# Side-chain swaps in a nanobody against a DUF2283 protein

The target, a bacterial DUF2283 domain-containing protein: MTPTVKYRSEDNAAYIRLSQQKIVDSAEVAPDVVFDYDAEGRIVGIELLDARRQLSPELLVEAA

The starting binder, a nanobody (VHH): EVQLVESGGGVVQPGGSLRLSCAASGFTFSNRVMYWYRQAAGIERELIAAINPDGDTEYVDSVKGRFTISRDNSENTMYLQMNSLRAEDTGLYYCARSKRPFPYGPFKPTPASWGQGTLVTVSS

Computed backbone of the complex, before any changes:
Amino acid sequence: MTPTVKYRSEDNAAYIRLSQQKIVDSAEVAPDVVFDYDAEGRIVGIELLDARRQLSPELLVEAA
Amino acid sequence: EVQLVESGGGVVQPGGSLRLSCAASGFTFSNRVMYWYRQAAGIERELIAAINPDGDTEYVDSVKGRFTISRDNSENTMYLQMNSLRAEDTGLYYCARSKRPFPYGPFKPTPASWGQGTLVTVSS
């Protein structure tokens, strides 16, 4: 599947979805960066808090 | 500014019931996992219940079957119905919100922003 980015400007947060597998675990691997994992331990998605600091404005406009 | 205001605490006899409310403002309530925590004297706050935006719930074993967490997204309010109360349920009850706006994963608590707490006393 093609990765997607969803941005919620009111929350200043973005989610990058990398697979359609069920999420069974999560970890905040760095400040403001959360990984979601499937049962195989593979990354399903990445949540970025404080997204305007971490992602380019161009990407955030496209993802909105 | 984020505000969470708990209410509904009081004094009740063992076996009694109470319903707590948490009024939320200053954020998009409908997208957040919300939590109830409680704190007995001399103990750290402990998670007792969580509810995601879709209404799915999780409870610690000590309250399963007795407590029900619920939410009304149109009123920006979360509730805790507490039945069959016991002395060990005495404590300050806090609501909290998740730091994550995208609650796609399992219920792993990520509490941020807290209310002031509402006191529940269960005594004869």
């Amino acid at each position: 599947m093609t990765p997607t980015v969803k941005y919620r400007s009111e929350d200043n947060a973005a989610y990058i979805r990398l697979s359609q597998q069920k999420i069974v675990d999560s970890a905040e691997v760095a400040p403001d960066v959360v990984f979601d994992y499937d049962a195989e331990g593979r990354i399903v998605g990445i949540e970025l808090l404080d997204a305007r600091r971490q992602l380019s404005p161009e990407l955030l406009v496209e993802a909105a | 500014e984020v505000q969470l205001v708990e209410s509904g605490g009081g004094v009740v006899q063992p076996g009694g019931s109470l319903r707590l409310s948490c009024a939320a403002s200053g954020f998009t309530f409908s997208n957040r996992v919300m939590y109830w925590y409680r704190q007995a004297a001399g103990i750290e706050r402990e998670l007792i219940a969580a509810i995601n935006p879709d209404g799915d719930t999780e409870y610690v074993d000590s309250v399963k079957g007795r407590f029900t967490i619920s939410r009304d997204n149109s009123e920006n309010t979360m509730y805790l119905q507490m039945n069959s109360l016991r002395a060990e349920d005495t404590g300050l009850y806090y609501c909290a919100r998740s730091k994550r706006p995208f609650p796609y994963g399992p219920f792993k608590p990520t509490p941020a922003s807290w209310g002031q707490g509402t006191l529940v006393t269960v005594s004869s």

The site lies mostly on the target's strands. There, Ala13, Ala14 and Tyr15 offer a largely nonpolar patch beside Lys6 and Arg8, while Asp25, Glu28, Asp36 and Glu47 supply negative charge. The binder's CDR3 loop covers this surface, and its CDR1 loop approaches target Asp11 in a short helix.

Numbering is sequential along each chain, not an antibody scheme. Every structure and effect on binding described here comes from computation rather than experiment. Each trial changes the binder and is compared with the parent sequence, the best design so far.

## Trial 1: Pro101Ser

What happens when serine replaces Pro101 in CDR3?

The predicted effect is positive, and the swap enters the parent sequence. Proline touches target Asp11, Ala13 and Leu49 and makes a backbone hydrogen bond to Arg8. Serine gives up Ala13 and Leu49 but adds a backbone bond to target Glu47, while binder Tyr104 gains contact with target Ile23. Unlike proline, serine has a backbone NH to donate, which may be part of its advantage.

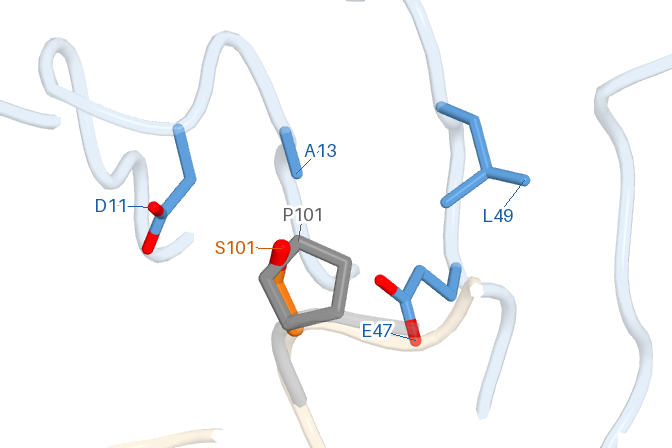
Pro101Ser near target Asp11, Ala13, Glu47 and Leu49, with the old side chain gray, the new one orange and target residues blue. These views use one predicted model apiece and draw its polar contacts as dashes; only those that persist from model to model count as bonds in the text.

## Trial 2: Arg100Glu + Phe102Tyr

How does CDR3 respond to glutamate at 100 and tyrosine at 102?

The predicted effect is strongly negative, and neither swap is kept. In the parent sequence, Arg100 forms salt bridges with target Asp36 and Glu47, and Phe102 covers the patch around target Ala13. The variant cannot be placed reliably on the target. Charge repulsion and a poorly accommodated hydroxyl are both plausible causes, but this trial cannot separate them.

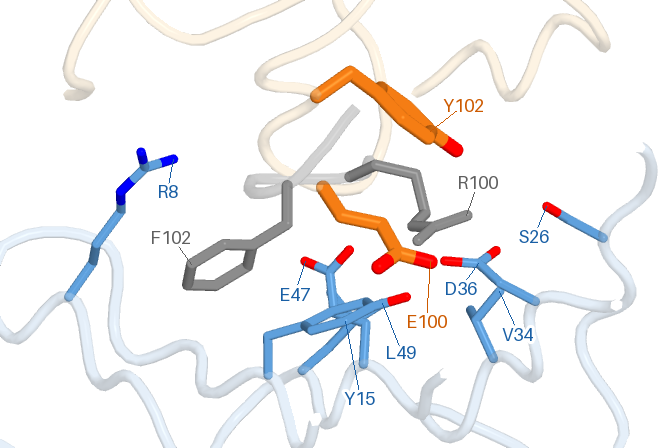
Arg100Glu + Phe102Tyr laid onto the earlier design's pose, with target residues including Arg8, Tyr15, Asp36 and Glu47.

## Trial 3: Phe102Leu

What does leucine do in place of the CDR3 ring at 102?

It has a large negative predicted effect and is dropped. Phenylalanine lies against target Lys6, Arg8, Ala13, Ala14, Tyr15 and Glu47, whereas the leucine variant has no dependable binding geometry. Both side chains are hydrophobic, so the patch probably needs the broad, flat shape of the ring.

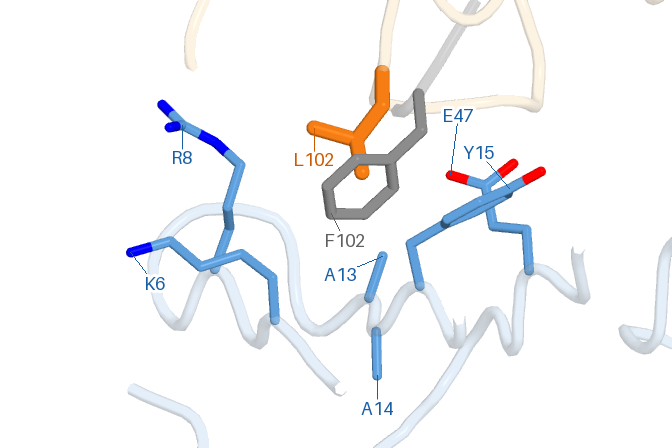
Phe102Leu among target Lys6, Arg8, Ala13, Ala14, Tyr15 and Glu47.

## Trial 4: Ser101Pro + Lys108Tyr

What follows from proline at 101 and tyrosine further along CDR3 at 108?

Their joint predicted effect is negative, so the parent sequence stands. Lys108 has a salt bridge with target Asp25 and a hydrogen bond to the backbone of Ser26. Tyrosine instead rests on target Val24 and Asp25 and bonds to the Val24 backbone. Proline loses the backbone bond to target Glu47, and binder Asn31 loses its bond to target Asp11. Either swap could be responsible.

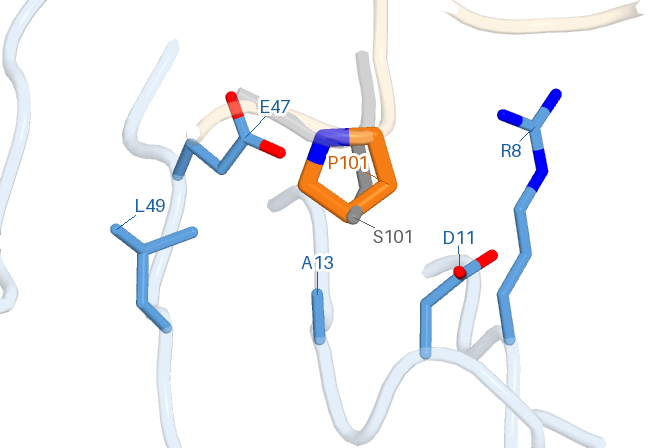
Ser101Pro beside target Arg8, Asp11, Ala13, Glu47 and Leu49.

## Trial 5: Lys108Gly

How does the design fare with glycine at 108?

The swap is negative in the prediction and is set aside. Lysine's links to target Asp25 and Ser26 vanish with nothing lasting in their place, and binder Tyr104 leaves target Ile23. The lost charge pair is a likely cause, though glycine may also loosen CDR3.

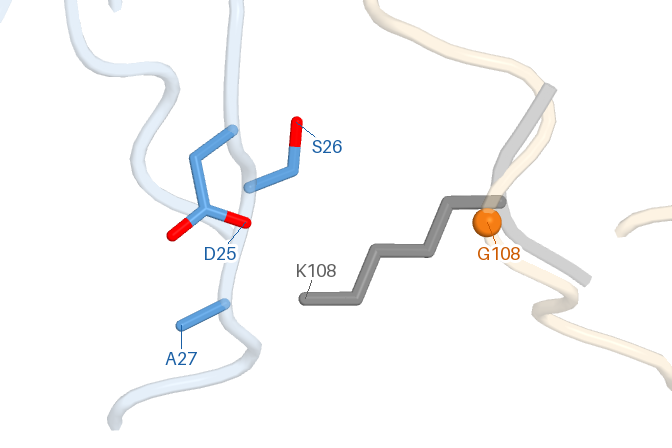
Lys108Gly next to target Asp25, Ser26 and Ala27.

## Trial 6: Lys99His

What changes when histidine takes CDR3 position 99?

A negative predicted effect keeps lysine in place. Both residues touch target Leu49, but only lysine forms a salt bridge with Glu28. Binder Lys108 also loses its bond to target Ser26, and new contacts with target Arg8 and Asp11 do not compensate. Shorter and mostly uncharged, histidine seems a poorer partner for the acid.

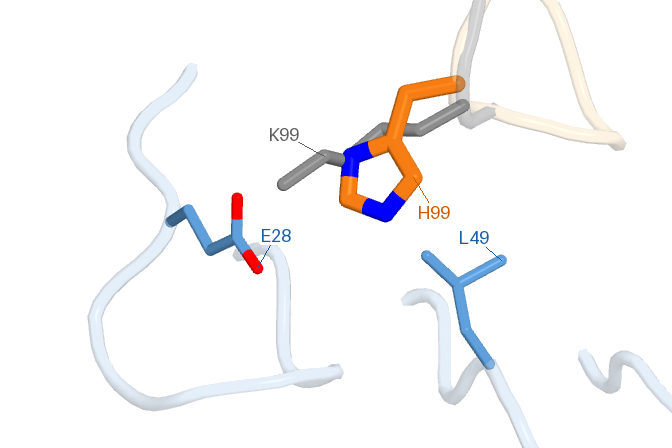
Lys99His with target Glu28 and Leu49.

## Trial 7: Asn31Glu

What does glutamate bring to position 31 in CDR1?

The predicted effect is roughly neutral, and the parent sequence is unchanged. Asparagine's hydrogen bond to target Asp11 gives way to packing and a salt bridge with Arg8. Binder Phe27 gains a hydrogen bond to target Glu10, as do binder Thr28 and Ser101 to target Asp11. These contacts do not explain why no benefit appears.

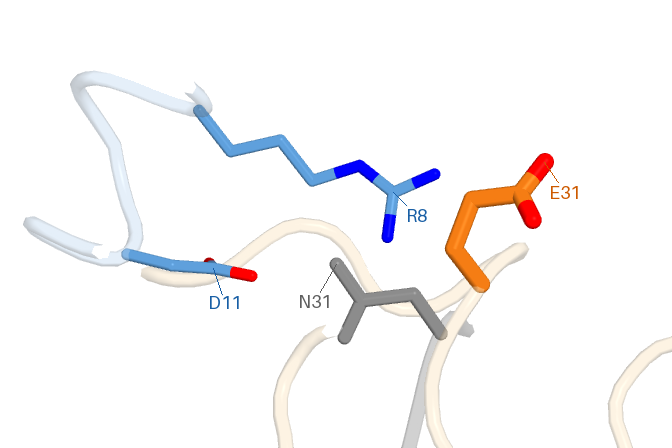
Asn31Glu near target Arg8 and Asp11.

## Trial 8: Ser101Tyr

How does tyrosine compare with serine at 101?

Its predicted effect is negative, so serine stays. Tyrosine preserves the backbone bonds to target Arg8 and Glu47 and adds packing against Ala13 and Leu49. Further along CDR3, however, Tyr104 loses target Ile23 and Lys108 loses target Ser26. The bulky ring may fit only by shifting the loop.

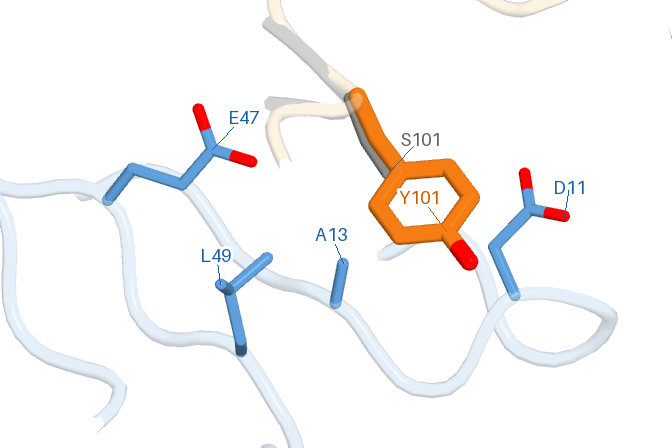
Ser101Tyr beside target Asp11, Ala13, Glu47 and Leu49.

## Trial 9: Thr28Ser

What happens when Thr28 in CDR1 becomes serine?

The prediction is essentially neutral, and threonine is retained. Threonine hydrogen-bonds to target Asp11; serine does too, adding a bond to Glu10 and a backbone bond to Asp11. Binder Ser101 gains a bond to that aspartate, while binder Asn31 trades it for contact with target Arg8. The shared hydroxyl may make the two residues nearly interchangeable here.

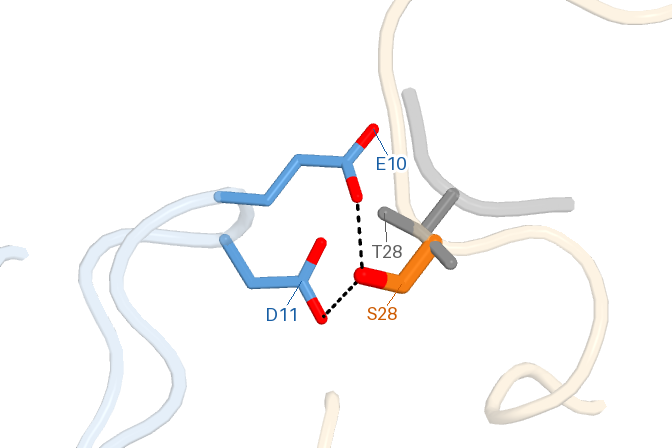
Thr28Ser with target Glu10 and Asp11.

## Trial 10: Arg32Tyr + Ser101Pro

What comes of pairing tyrosine at 32 in CDR1 with proline at 101?

The pair has a strongly negative predicted effect and is discarded. Arg32 only grazes target Asp11 in the parent sequence, whereas tyrosine packs against it and forms a hydrogen bond. Proline again forfeits the backbone bond to target Glu47. Trial 1 suggests that proline contributes to the decline, but tyrosine's share is unknown.

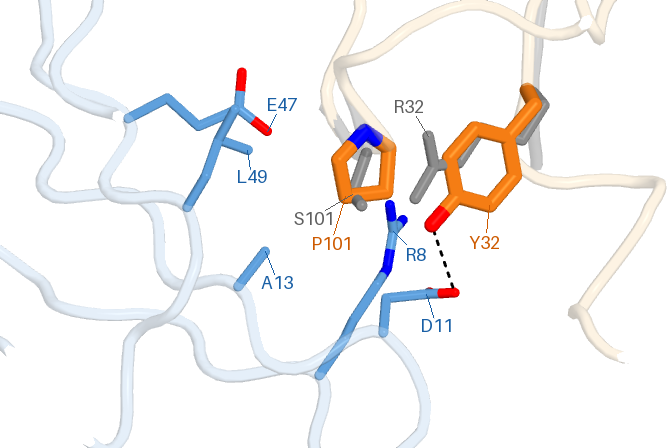
Arg32Tyr + Ser101Pro among target Arg8, Asp11, Ala13, Glu47 and Leu49.

## Trial 11: Asn31Asp + Lys108Arg

How do aspartate in CDR1 and arginine in CDR3 act together?

The predicted effect is negative, and neither carries forward. Asp31 loses asparagine's hydrogen bond to target Asp11 and scarcely reaches Arg8, although binder Ser101 picks up a bond to target Asp11. Arg108 keeps the salt bridge with target Asp25 but loses the bond to the Ser26 backbone. The cost cannot be assigned to either swap alone.

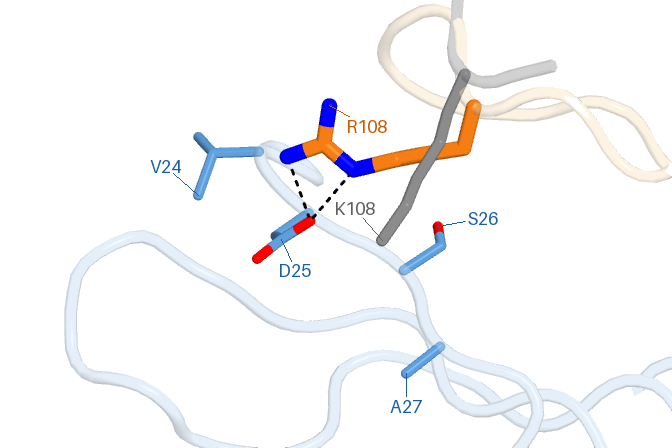
Lys108Arg alongside target Val24, Asp25, Ser26 and Ala27.

## Trial 12: Tyr104Phe

What does phenylalanine do in place of Tyr104 in CDR3?

Removing the hydroxyl has a negative predicted effect, so tyrosine remains. Tyrosine sits against target Tyr15 and Ile23, while phenylalanine leaves Tyr15 and touches Ile23, Val24 and Asp25. The hydroxyl may help position the ring, although no hydrogen bond to the target is evident.

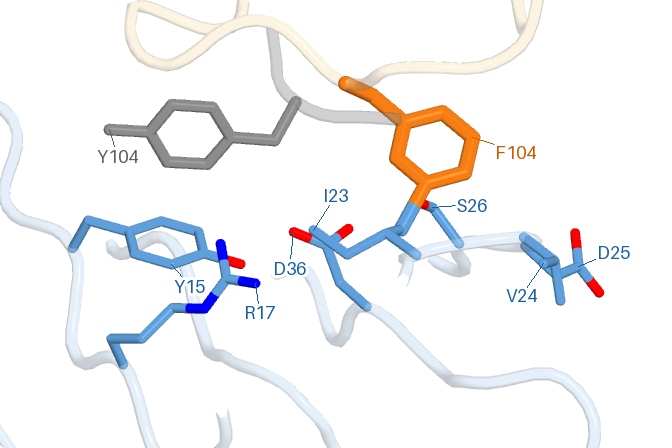
Tyr104Phe with target residues including Tyr15, Ile23, Val24 and Asp25.

## Trial 13: Arg100His

What follows when histidine replaces Arg100 in CDR3?

The predicted effect is sharply negative, and arginine is kept. Histidine still touches target Val34 and Glu47, but a hydrogen bond to Glu47 replaces the salt bridges with Asp36 and Glu47. Binder Lys108 also loses target Asp25 and Ser26, though CDR1 gains contacts. These acids appear to need a long, positive side chain, a reading consistent with trial 2.

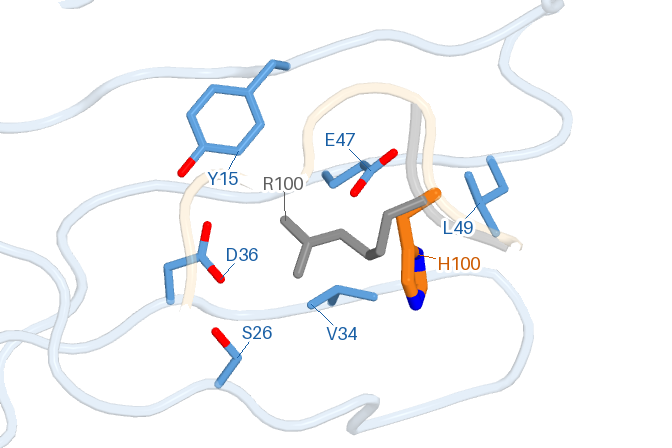
Arg100His with target residues including Val34, Asp36 and Glu47.

## Trial 14: Asn52Leu + Thr110Arg

How does the design fare with leucine at 52 in CDR2 and arginine at 110 in CDR3?

Together they have a positive predicted effect, and both join the parent sequence. Position 52 makes no persistent target contact before or after. Thr110 makes none either, but arginine reaches target Ser26 with a hydrogen bond. Binder Thr28 and Ser101 gain bonds to target Asp11, and binder Asn31 meets target Arg8. Arginine's reach and charge plausibly suit this acidic surface, but neither swap is tested alone.

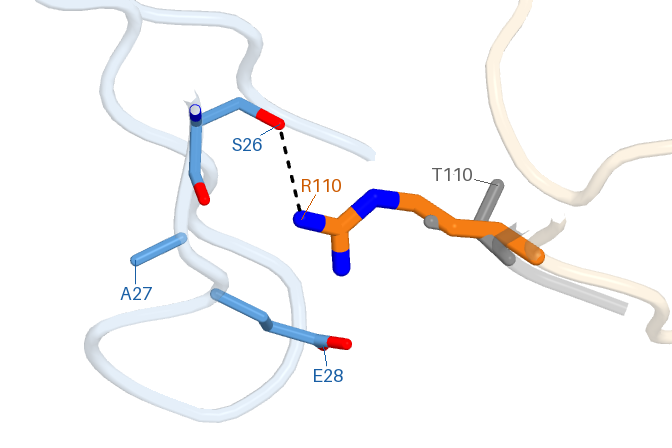
Thr110Arg near target Ser26, Ala27 and Glu28.

## Trial 15: Phe102Leu + Arg110Thr

What happens when CDR3 carries leucine at 102 and threonine at 110?

A large negative predicted effect leaves the parent sequence intact. The swaps remove the ring covering target Ala13, Ala14 and Tyr15 and the side chain bonding to Ser26, and no trustworthy placement emerges. Phe102Leu does similar damage alone in trial 3, so this says little about position 110.

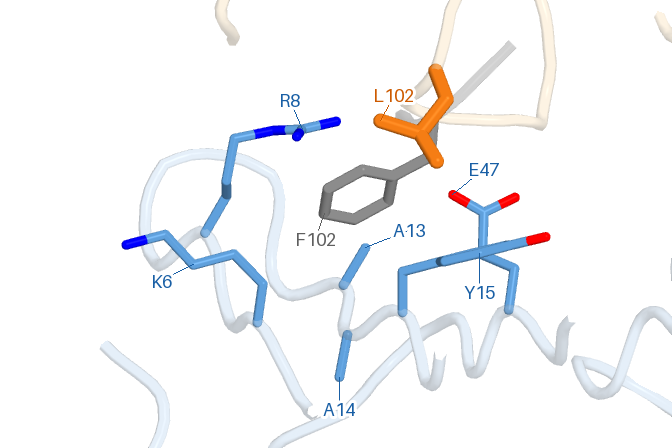
Phe102Leu beside target Lys6, Arg8, Ala13, Ala14, Tyr15 and Glu47.

## Trial 16: Ser101Arg

What does arginine bring to position 101?

Its predicted effect is strongly negative, and serine stays. The backbone bonds to target Arg8 and Glu47 survive, but serine's hydrogen bond to Asp11 disappears as arginine comes against Ala13. Although binder Arg100 gains a bond to target Ser26, CDR1 loses contacts with target Arg8, Glu10 and Asp11. As with tyrosine, a large side chain here seems to disturb other parts of the interface.

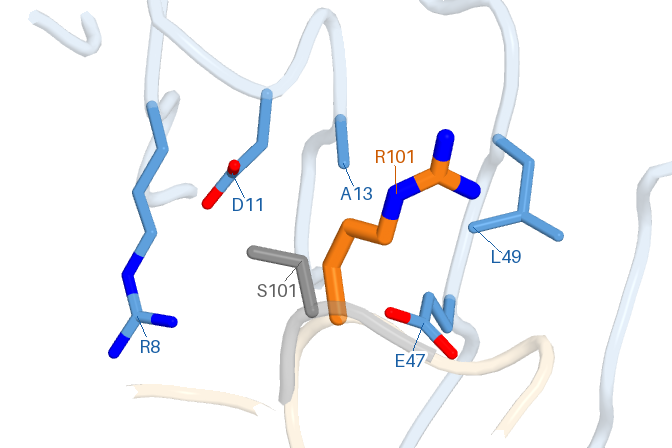
Ser101Arg among target Arg8, Asp11, Ala13, Glu47 and Leu49.

## Trial 17: Pro106Thr

How does CDR3 respond to threonine at 106?

The prediction is negative, so proline is retained. Proline rests on target Ile23 and Val24, while threonine keeps only Ile23. Binder Arg110 gains contact with target Ala27, but binder Thr28 loses bonds to target Glu10 and Asp11. Proline's ring may provide both nonpolar packing and a useful bend in the loop.

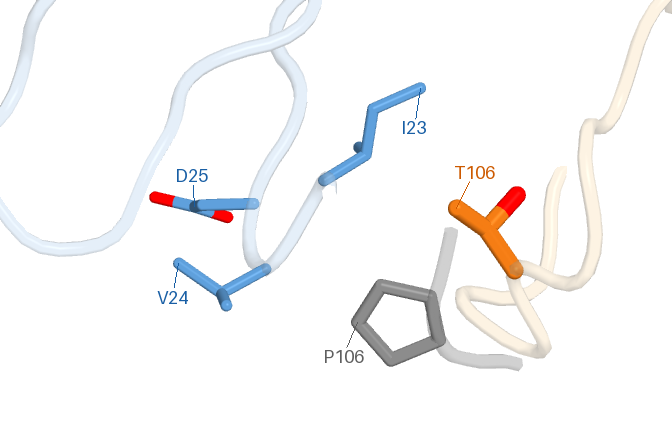
Pro106Thr next to target Ile23, Val24 and Asp25.

## Trial 18: Arg32Phe

What changes when phenylalanine takes CDR1 position 32?

The predicted effect is positive, and the swap is adopted. In the current parent sequence, arginine forms a salt bridge with target Asp11; phenylalanine simply lies against that residue. The contacts alone do not explain the gain, though a salt bridge can contribute little when water competes for its charges.

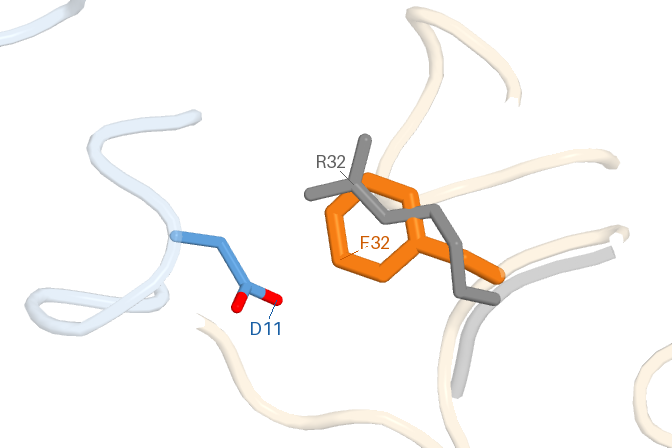
Arg32Phe with target Asp11.

## The resulting design

The best design carries Arg32Phe + Asn52Leu + Pro101Ser + Thr110Arg. Relative to the start, the predicted effect is strongly positive, and the interface is modelled with confidence.

Its sequence: EVQLVESGGGVVQPGGSLRLSCAASGFTFSNFVMYWYRQAAGIERELIAAILPDGDTEYVDSVKGRFTISRDNSENTMYLQMNSLRAEDTGLYYCARSKRSFPYGPFKPRPASWGQGTLVTVSS

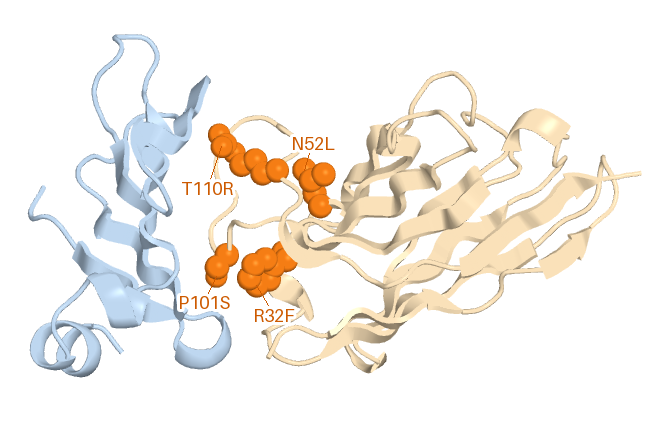
The whole final complex, with the target pale blue, the binder pale orange and side chains that differ from the start as orange spheres.

## What this target wants from a binder

The predictions favor an interface carried by CDR3. At its center, binder Phe102 lays a flat ring over the patch around target Ala13 and Tyr15. Long, positive side chains meet the acids: binder Arg100 pairs with target Asp36 and Glu47, and binder Lys99 with target Glu28. Position 101 does best with serine, probably because it combines small size with a free backbone NH.

Further along the loop, the predictions prefer Tyr104 and Pro106 for packing around target Tyr15, Ile23 and Val24. Lysine is the best residue tried at 108, although it is not among the final model's contacts. Arg110, which bonds to target Ser26, is favored in combination with Leu52. In CDR1, phenylalanine is preferred to arginine at 32, while single polar swaps at 28 and 31 make little difference.

The predictions argue against replacing the ring at 102 with leucine, removing positive charge at 99, 100 or 108, and putting proline or a bulky residue at 101. They also caution against judging a swap by its new contacts alone, since several variants gain contacts with no predicted benefit.